Student: The target is an antibiotic biosynthesis monooxygenase from Alphaproteobacteria: MKRSTFGQINRITTAAGKRDEVFQLVLTGSDKMPGCKSYVVGKDAENEDVIWVSEVWDSPDLQAASLKLPETGAAVEEAMSMIVTFETVATTAPTIAV

The starting binder is a nanobody, numbered sequentially along its chain: QVQLVESGGGSVQAGGSLRLSCAASGRTSRIQAMAWFRQAPGKERENVAVINFSFGLTYYAESVKGRFTISRDNAKNTVYLQMNSLKPEDTAVYYCAALKEIYFPYDENIPPDYWGQGTQVTVSS

Predicted structure:
């Protein structure tokens, strides 16, 4: 069975030397987010300050609600002091095989 | 291309309220933030408020903190500026703007990627 969902591909640029810390913070609580169908975080293979996040959600509203989860909100707040830029490079309508 | 259309401008007496709306259309899928700027006669354009889409963070100019509120309809590419306790010095053309990338902390000196045509707000004594 396949369903259309809401997807985003985001790029995070971190302060020099902070990528590993931010990487761990971005993963915090990611397995406990209601409506999240996929949450893949990767370190850029060539740029040591860049993290990629590919997200799939049941809806944009559920993605937005994830920021209010206590563990997720605390991790985001901590990470923001180490992030230089954030960009959504693509929004998608993924098809998930179930 | 992204098109930004402002509405809700007008004339009001000091102490009054207005609500501005900005609808984004076109290739909006990569917009990370939307903002309101204003330009009074003879002055440079200045940032008033910003809302970041991914984190829900807001930024306000000191001159409007506590009086203005920026918000977003998550299901739409529409942002609002609720302006309360308006003062004559709030008289300006208000512009909606959109950004594909946002800096932390927010850097108002980095120009937005897209601009609306503006809507006039006039506050009389």
């Amino acid at each position: 069975m396949k369903r259309s969902t809401f997807g985003q591909i985001n790029r995070i640029t971190t302060a020099a030397g902070k990528r590993d810390e931010v990487f761990q913070l971005v993963l915090t609580g990611s397995d406990k987010m209601p409506g999240c169908k996929s949450y893949v975080v990767g370190k850029d293979a060539e740029n040591e300050d860049v993290i990629w996040v590919s997200e799939v959600w049941d809806s944009p509203d559920l993605q937005a609600a994830s920021l209010k989860l206590p563990e997720t909100g605390a991790a985001v707040e901590e990470a923001m002091s180490m992030i230089v830029t954030f960009e959504t490079v693509a929004t998608t309508a993924p098809t998930i095989a179930v | 291309q992204v098109q930004l259309v402002e509405s809700g401008g007008g004339s009001v007496q000091a102490g009054g309220s207005l609500r501005l709306s900005c609808a984004a259309s076109g290739r909006t899928s990569r917009i990370q933030a939307m903002a309101w700027f204003r330009q009074a006669p003879g002055k440079e354009r200045e940032n008033v408020a910003v809302i970041n889409f991914s984190f829900g963070l807001t930024y306000y100019a000191e001159s409007v903190k506590g009086r203005f509120t920026i918000s977003r309809d998550n299901a739409k590419n529409t942002v609002y500026l609720q302006m309360n306790s308006l003062k004559p010095e709030d008289t300006a053309v208000y512009y909606c703007a959109a950004l594909k990338e946002i800096y932390f902390p927010y850097d108002e000196n980095i120009p937005p990627d897209y601009w609306g045509q503006g809507t006039q707000v006039t506050v009389s004594s």

Tutor: Every structure and every effect on binding here comes from computation, not from experiment.

Student: The first candidate changes the binder with p.Gln32Met in CDR1 and p.Phe104Arg in CDR3. The starting design, our reference, has no reliable placement on the target, so the old contacts are unknown. Would you expect these mutations to loosen its hold?

Tutor: Yes, the predicted hold loosens. This candidate cannot be placed reliably either, so contacts don't explain the loss, and either mutation could be responsible.

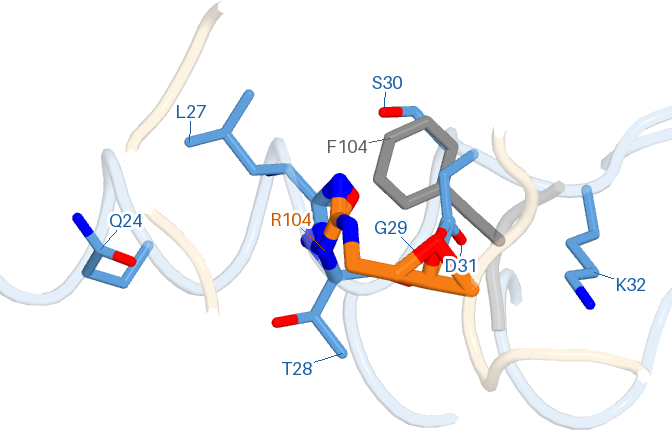
The p.Phe104Arg site, with the old binder laid onto the new pose, the old side chain gray, the new one orange, and target residues including Leu27, Asp31 and Lys32 blue. Only one of the repeated predictions is pictured each time, with dashes for its possible hydrogen bonds; only those that persist from model to model count as bonds in the text.

Student: After p.Ser29Tyr in CDR1 and p.Tyr103Trp in CDR3, does binding go down?

Tutor: Yes, it is predicted to go down. Both mutations add aromatic bulk, but the pose remains uncertain, so I can't say whether crowding is the cause.

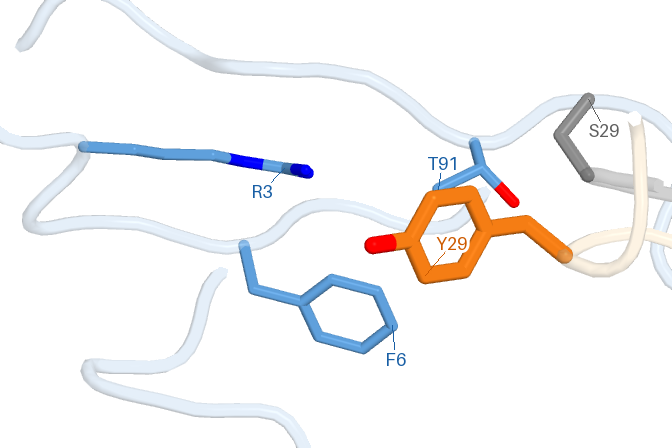
The binder's p.Ser29Tyr mutation, with target residues Arg3, Phe6 and Thr91.

Student: Following p.Ser29Gln and p.Arg30His, neighbours in CDR1, how does the binder compare with the reference?

Tutor: It is expected to bind worse. Histidine is shorter than arginine and mostly neutral, so the lost charge might matter, though there is no dependable pose to support that idea.

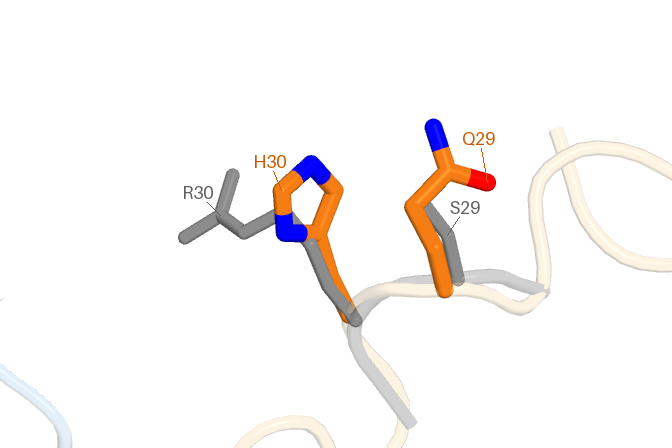
The p.Arg30His and p.Ser29Gln sites, with the old binder laid onto the new pose and no target residue near enough to draw.

Student: Does p.Ser29Tyr, now paired with p.Ile102Leu in CDR3, leave binding intact?

Tutor: No, the pair impairs predicted binding, and the placement is still unresolved. Both candidates with tyrosine at binder position 29 fare worse, but each carries a second mutation, so the tyrosine is only a suspect.

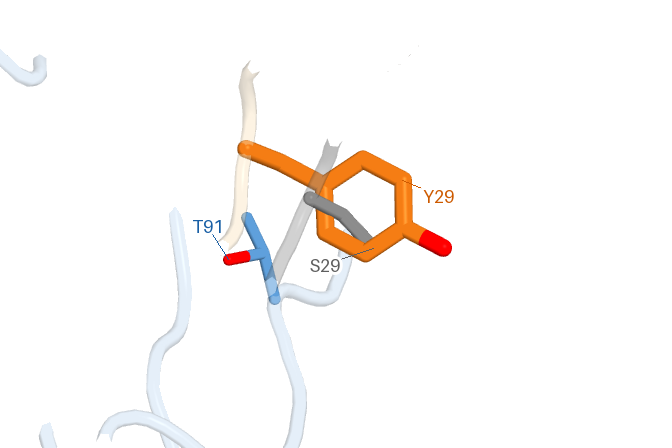
The binder's p.Ser29Tyr mutation beside target Thr91.

Student: In CDR2, would you expect p.Gly56Asn and p.Leu57Phe to loosen the hold?

Tutor: No, the computed hold is about the same. Replacing a flexible glycine and adding an aromatic ring bring no clear net change and no settled pose. The starting design stays as the reference.

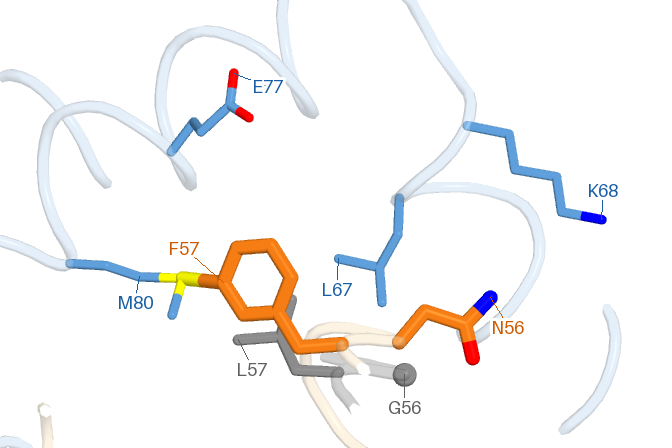
The p.Leu57Phe and p.Gly56Asn mutations, with target Leu67, Lys68, Glu77 and Met80.

Student: Does binding drop after p.Phe55His in CDR2 and p.Tyr103Phe in CDR3?

Tutor: Yes, it drops in the prediction. One ring becomes more polar while the other loses its hydroxyl. Without a trustworthy pose, neither change can be tied to a contact.

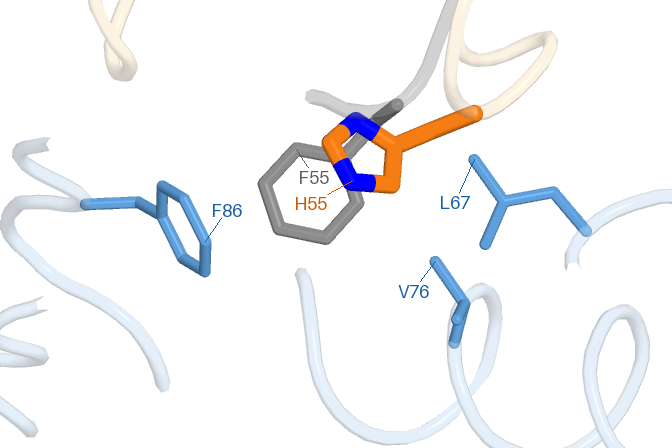
The binder's p.Phe55His mutation, with target Leu67, Val76 and Phe86.

Student: With p.Arg30Lys and p.Gln32His in CDR1, how does the candidate compare with the reference?

Tutor: Its modelled binding is worse, and its position on the target is unclear. Lysine keeps the positive charge, so conserving charge at binder position 30 is not enough to make this pair harmless.

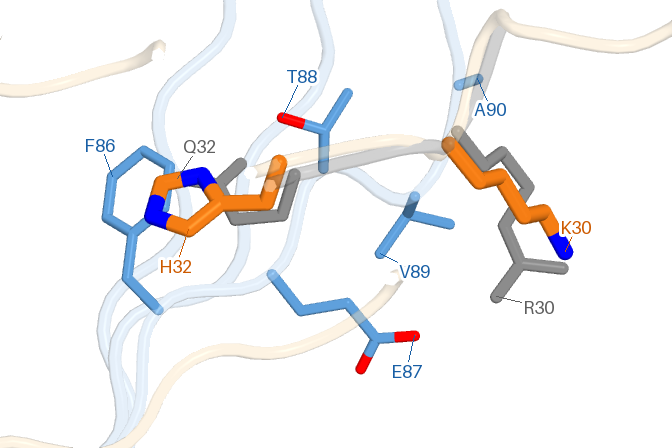
The p.Arg30Lys and p.Gln32His mutations beside the target stretch from Phe86 to Ala90.

Student: Does p.Pro105Arg, alone in CDR3, leave binding intact?

Tutor: No, it impairs predicted binding. There are no reliable contacts to interpret, but proline restricts the backbone, so replacing it may disturb the loop's shape. The added charge could also play a part.

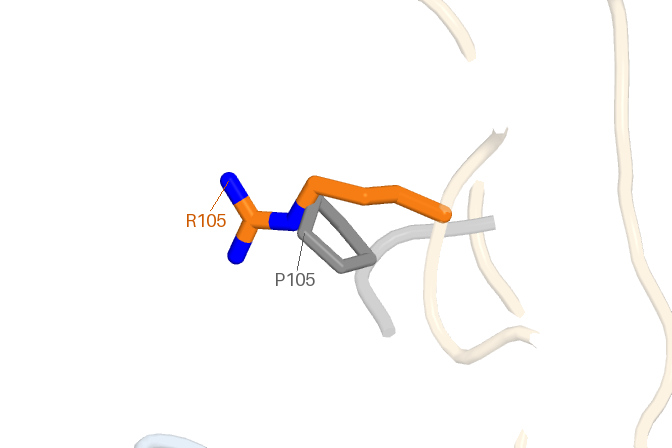
The binder's p.Pro105Arg mutation, with no target residue close enough to show.

Student: Would you expect p.Arg30Leu in CDR1 and p.Tyr103Leu in CDR3 to weaken the hold?

Tutor: Yes, the modelled hold weakens. Leucines replace a charged side chain and an aromatic one, but the pose is too uncertain to show which loss matters.

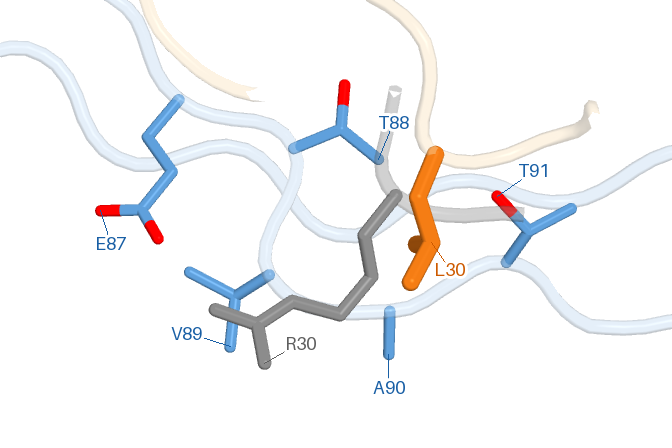
The binder's p.Arg30Leu mutation beside target residues Glu87 to Thr91.

Student: Still on the starting design, with its contacts unknown, does binding go down after p.Ser54Arg in CDR2 and p.Glu101Arg in CDR3?

Tutor: No, predicted binding goes up instead, and this candidate becomes the reference. It also has a pose worth reading. Binder Arg54 forms a salt bridge with target Glu55, hydrogen-bonds to target Gln8 and rests against target Phe86. Binder Arg101 lies against target Thr85 and Glu87, forming a salt bridge with the latter, although the target's positive Arg11 is close by.

Each arginine finds an acidic partner on the target's strands, which plausibly explains the gain, and the binder's old Glu101 may have been repelled by target Glu87. Since the mutations arrive together, neither gets the credit alone.

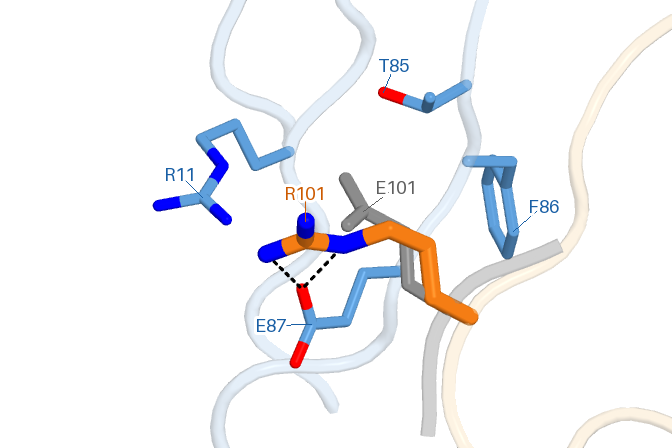
The binder's p.Glu101Arg mutation, with target Arg11, Thr85, Phe86 and Glu87.

Student: With both arginines carried forward, binder Gln32 in CDR1 hydrogen-bonds to target Thr88. Following p.Gln32Asn, how does the binder compare with the reference?

Tutor: It is predicted to bind better and becomes the new reference. Binder Asn32 still hydrogen-bonds to target Thr88 and now also sits against target Phe86. Asparagine offers the same amide on a side chain one carbon shorter, which probably fits more snugly against this strand.

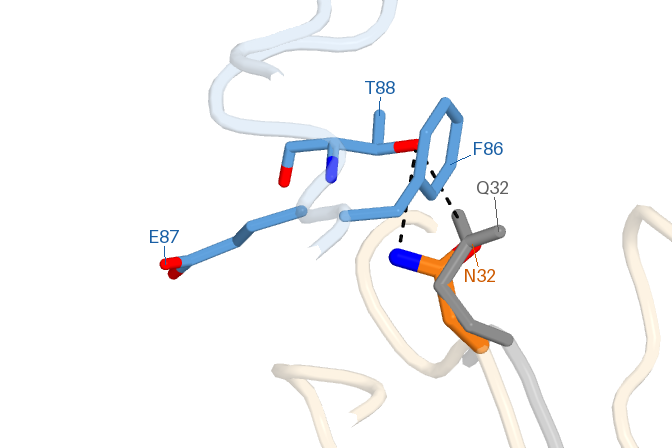
The binder's p.Gln32Asn mutation, with target Phe86, Glu87 and Thr88.

Student: Next come p.Arg30Ser and p.Pro105Arg. Binder Arg30 has a salt bridge to target Glu87, hydrogen-bonds to the target backbone at Thr88 and Val89, and leans on that valine. Binder Pro105 makes no consistent contact. Does the pair leave binding intact?

Tutor: No, predicted binding is severely impaired. Binder Ser30 only grazes target Thr88, while binder Arg105 hydrogen-bonds to the backbone of target Ser81. Serine has neither the reach nor the charge to replace arginine, which is a likely cost. However, the proline mutation is unfavourable by itself in the starting design, so it may contribute here too.

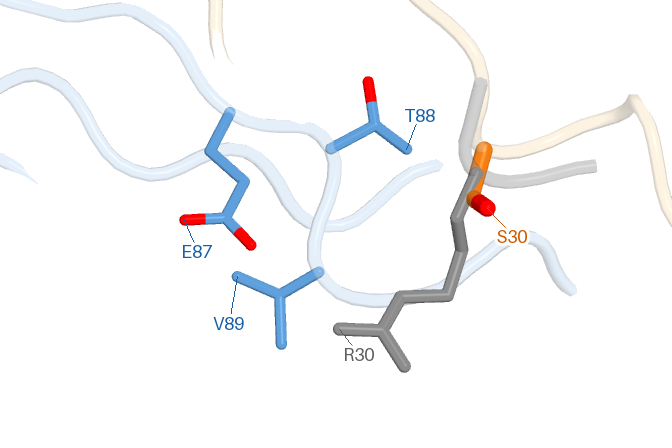
The binder's p.Arg30Ser mutation, with target Glu87, Thr88 and Val89.

Student: Binder Asn32 touches target Phe86 and Thr88, and binder Phe55 in CDR2 sits against target Val76, Met80 and Phe86. Would you expect p.Asn32Thr with p.Phe55Met to loosen the hold?

Tutor: No, the predicted hold tightens, and both mutations pass into the reference. Binder Thr32 nestles against target Phe86 and Glu87 and hydrogen-bonds to the backbone of target Thr88. Binder Met55 keeps the hydrophobic contacts with target Met80 and Phe86, but not Val76.

Elsewhere, binder Ser29 gains a backbone-to-backbone hydrogen bond with target Thr91, and the binder's framework Asn74 now touches and hydrogen-bonds to target Asp61. Binder Arg30 loses its bond to the backbone of target Thr88. Threonine's branched side chain favours extended backbones and may help CDR1 lie along the strand, though this pair cannot separate its effect from methionine's.

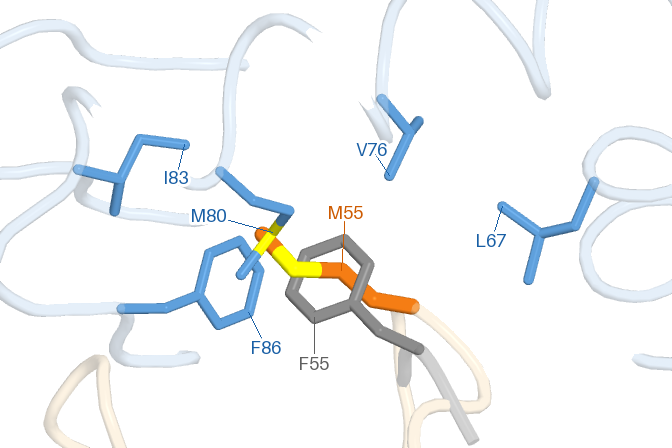
The binder's p.Phe55Met mutation, with target Leu67, Val76, Met80, Ile83 and Phe86.

Student: Then p.Thr32Asn puts asparagine back in place of that threonine against target Phe86, Glu87 and Thr88, keeping binder Met55. Does binding go down?

Tutor: Yes, computed binding falls sharply. Binder Asn32 touches target Phe86 and hydrogen-bonds to Thr88, but no longer lies against Glu87. The backbone pairing of binder Ser29 with target Thr91 disappears, as does the packing of binder Arg54 against target Gln63 and binder Met55 against target Phe86.

Binder Arg30 gains hydrogen bonds to the target backbone at Thr88 and Val89, and binder Arg54 gains one to target Gln8, yet these don't compensate. This single mutation shows that threonine matters alongside Met55, probably by influencing how the surrounding loops sit.

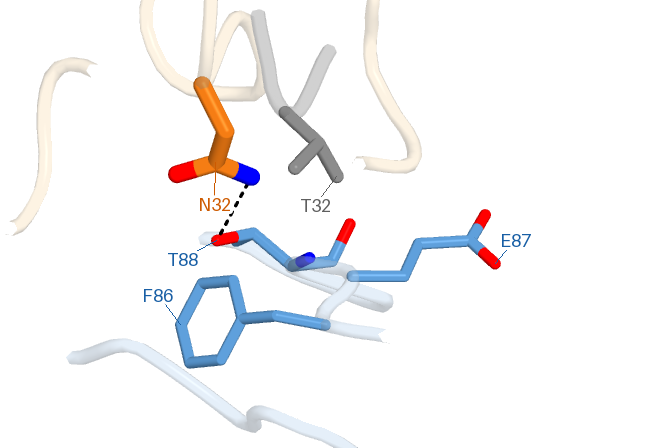
The binder's p.Thr32Asn mutation, with target Phe86, Glu87 and Thr88.

Student: In the reference, binder Ser29 touches target Thr91 and pairs with its backbone, while binder Thr32 lies along target Phe86 to Thr88. Following p.Ser29Asn and p.Thr32Glu, how does the candidate compare?

Tutor: It is expected to bind far worse, and it can no longer be placed with confidence. Glutamate would bring a longer, negative side chain near target Glu87, so repulsion is plausible. There are no reliable new contacts to confirm that, and the serine mutation may also matter.

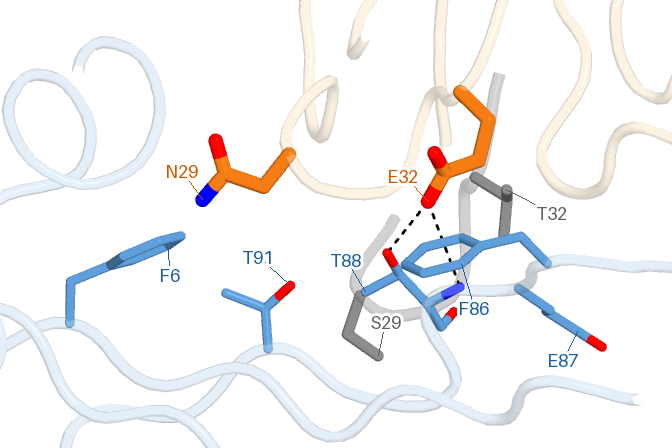
The p.Thr32Glu and p.Ser29Asn mutations, with target Phe6, Phe86, Glu87, Thr88 and Thr91.

Student: Binder Pro105 has no lasting contact with the target in this reference. Does p.Pro105Arg alone leave binding intact here?

Tutor: No, it greatly impairs predicted binding. Binder Arg105 merely brushes target Val84, and the lost contacts are over in CDR1. Binder Ser29 loses its packing and backbone pairing with target Thr91, and binder Thr32 comes away from target Glu87. I infer that proline holds CDR3 in a shape that helps seat the whole binder, so a residue can matter without touching the target.

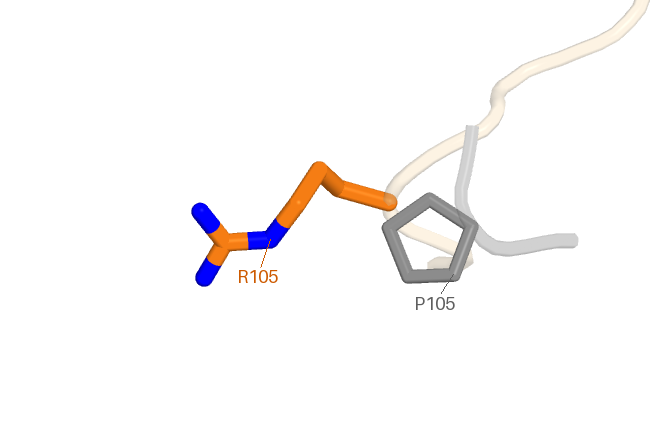
The p.Pro105Arg site on the binder, with no target residue within drawing distance.

Student: Binder Phe104 lies against target Met80, Ile83, Thr85 and Phe86, and its backbone pairs with that of target Val84. Would you expect p.Phe104Leu together with p.Pro105Arg to loosen the hold?

Tutor: Yes, the modelled hold loosens a great deal. Binder Leu104 keeps the backbone bond but packs only against target Ile83. Binder Arg105 hydrogen-bonds to the backbone of target Ser81, and binder Thr32 loses its contact with target Glu87. Leucine seems too small to cover the patch as the ring does, but the proline mutation causes a large loss alone, so leucine's share is unknown.

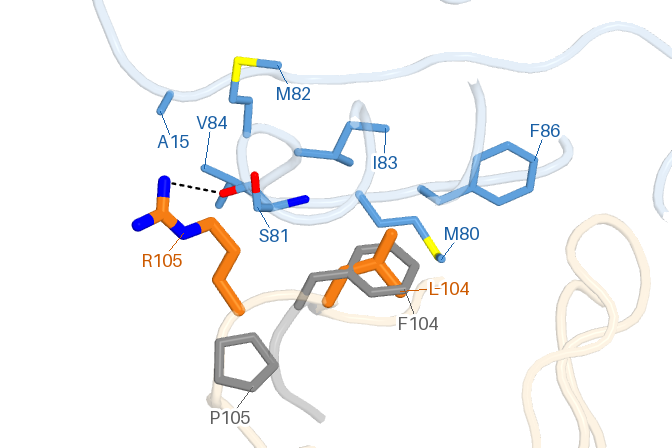
The p.Phe104Leu and p.Pro105Arg mutations, with target residues including Met80, Ser81, Ile83, Val84 and Phe86.

Student: Combining p.Thr32Asn and p.Pro105Arg replaces the threonine along target Phe86 to Thr88 and the proline that has no regular partner. Does binding fall?

Tutor: Yes, it falls steeply in the prediction. Binder Asn32 contacts target Phe86 and Thr88, while binder Arg105 finds no stable partner. Binder Ser29 again loses its backbone pairing with target Thr91, and binder Arg54 and Met55 come off target Gln63 and Phe86, respectively.

Hydrogen bonds from binder Arg30 to target Thr88 and binder Arg54 to target Gln8 return, and binder Met55 reaches target Val76. The binder appears to settle differently, and neither mutation rescues the other.

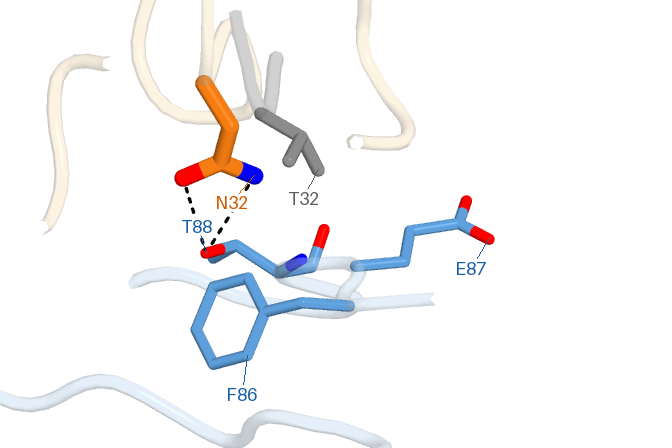
The p.Thr32Asn site in this double mutant, with target Phe86, Glu87 and Thr88.

Student: Which design comes out best overall?

Tutor: The one carrying p.Gln32Thr, p.Ser54Arg, p.Phe55Met and p.Glu101Arg relative to the start. It is predicted to bind far better than the starting design, with moderate confidence in its interface: QVQLVESGGGSVQAGGSLRLSCAASGRTSRITAMAWFRQAPGKERENVAVINFRMGLTYYAESVKGRFTISRDNAKNTVYLQMNSLKPEDTAVYYCAALKRIYFPYDENIPPDYWGQGTQVTVSS

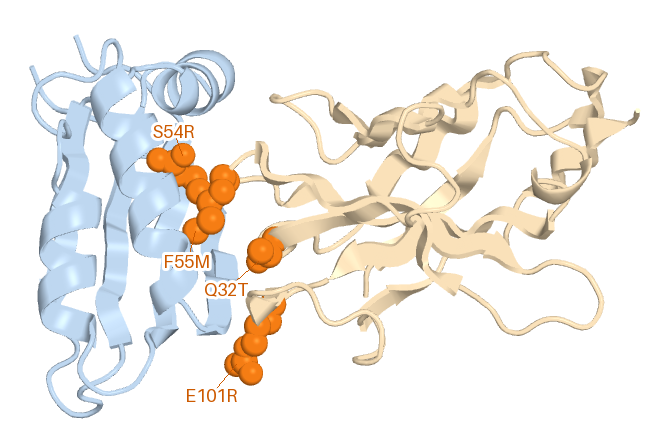
The whole final complex, with the target pale blue, the binder pale orange and the side chains that differ from the start as orange spheres.

Student: So what does this target want from a binder?

Tutor: The predictions favour loops that follow the target's strand from Val84 to Thr91. Binder Phe104, Ile102 and Ser29 pair backbone to backbone with target Val84, Phe86 and Thr91, respectively, and a compact threonine at binder position 32 lies along the same stretch.

They also favour long, positive side chains at binder positions 30 and 101 for target Glu87, and at 54 for target Glu55. Hydrophobic binder residues Met55, Leu57 and Phe104 gather around target Met80, with Met55 and Phe104 also covering target Phe86. These preferences rest on contacts and paired mutations, whereas single mutations support binder Thr32 and Pro105 directly.

The predictions argue most clearly against arginine in place of binder Pro105 and asparagine in place of Thr32. More tentatively, they disfavour an acidic residue at binder position 32 and smaller side chains at 30 or 104. Extra hydrogen bonds do not appear to make up for disturbing the binder's fit along the strand.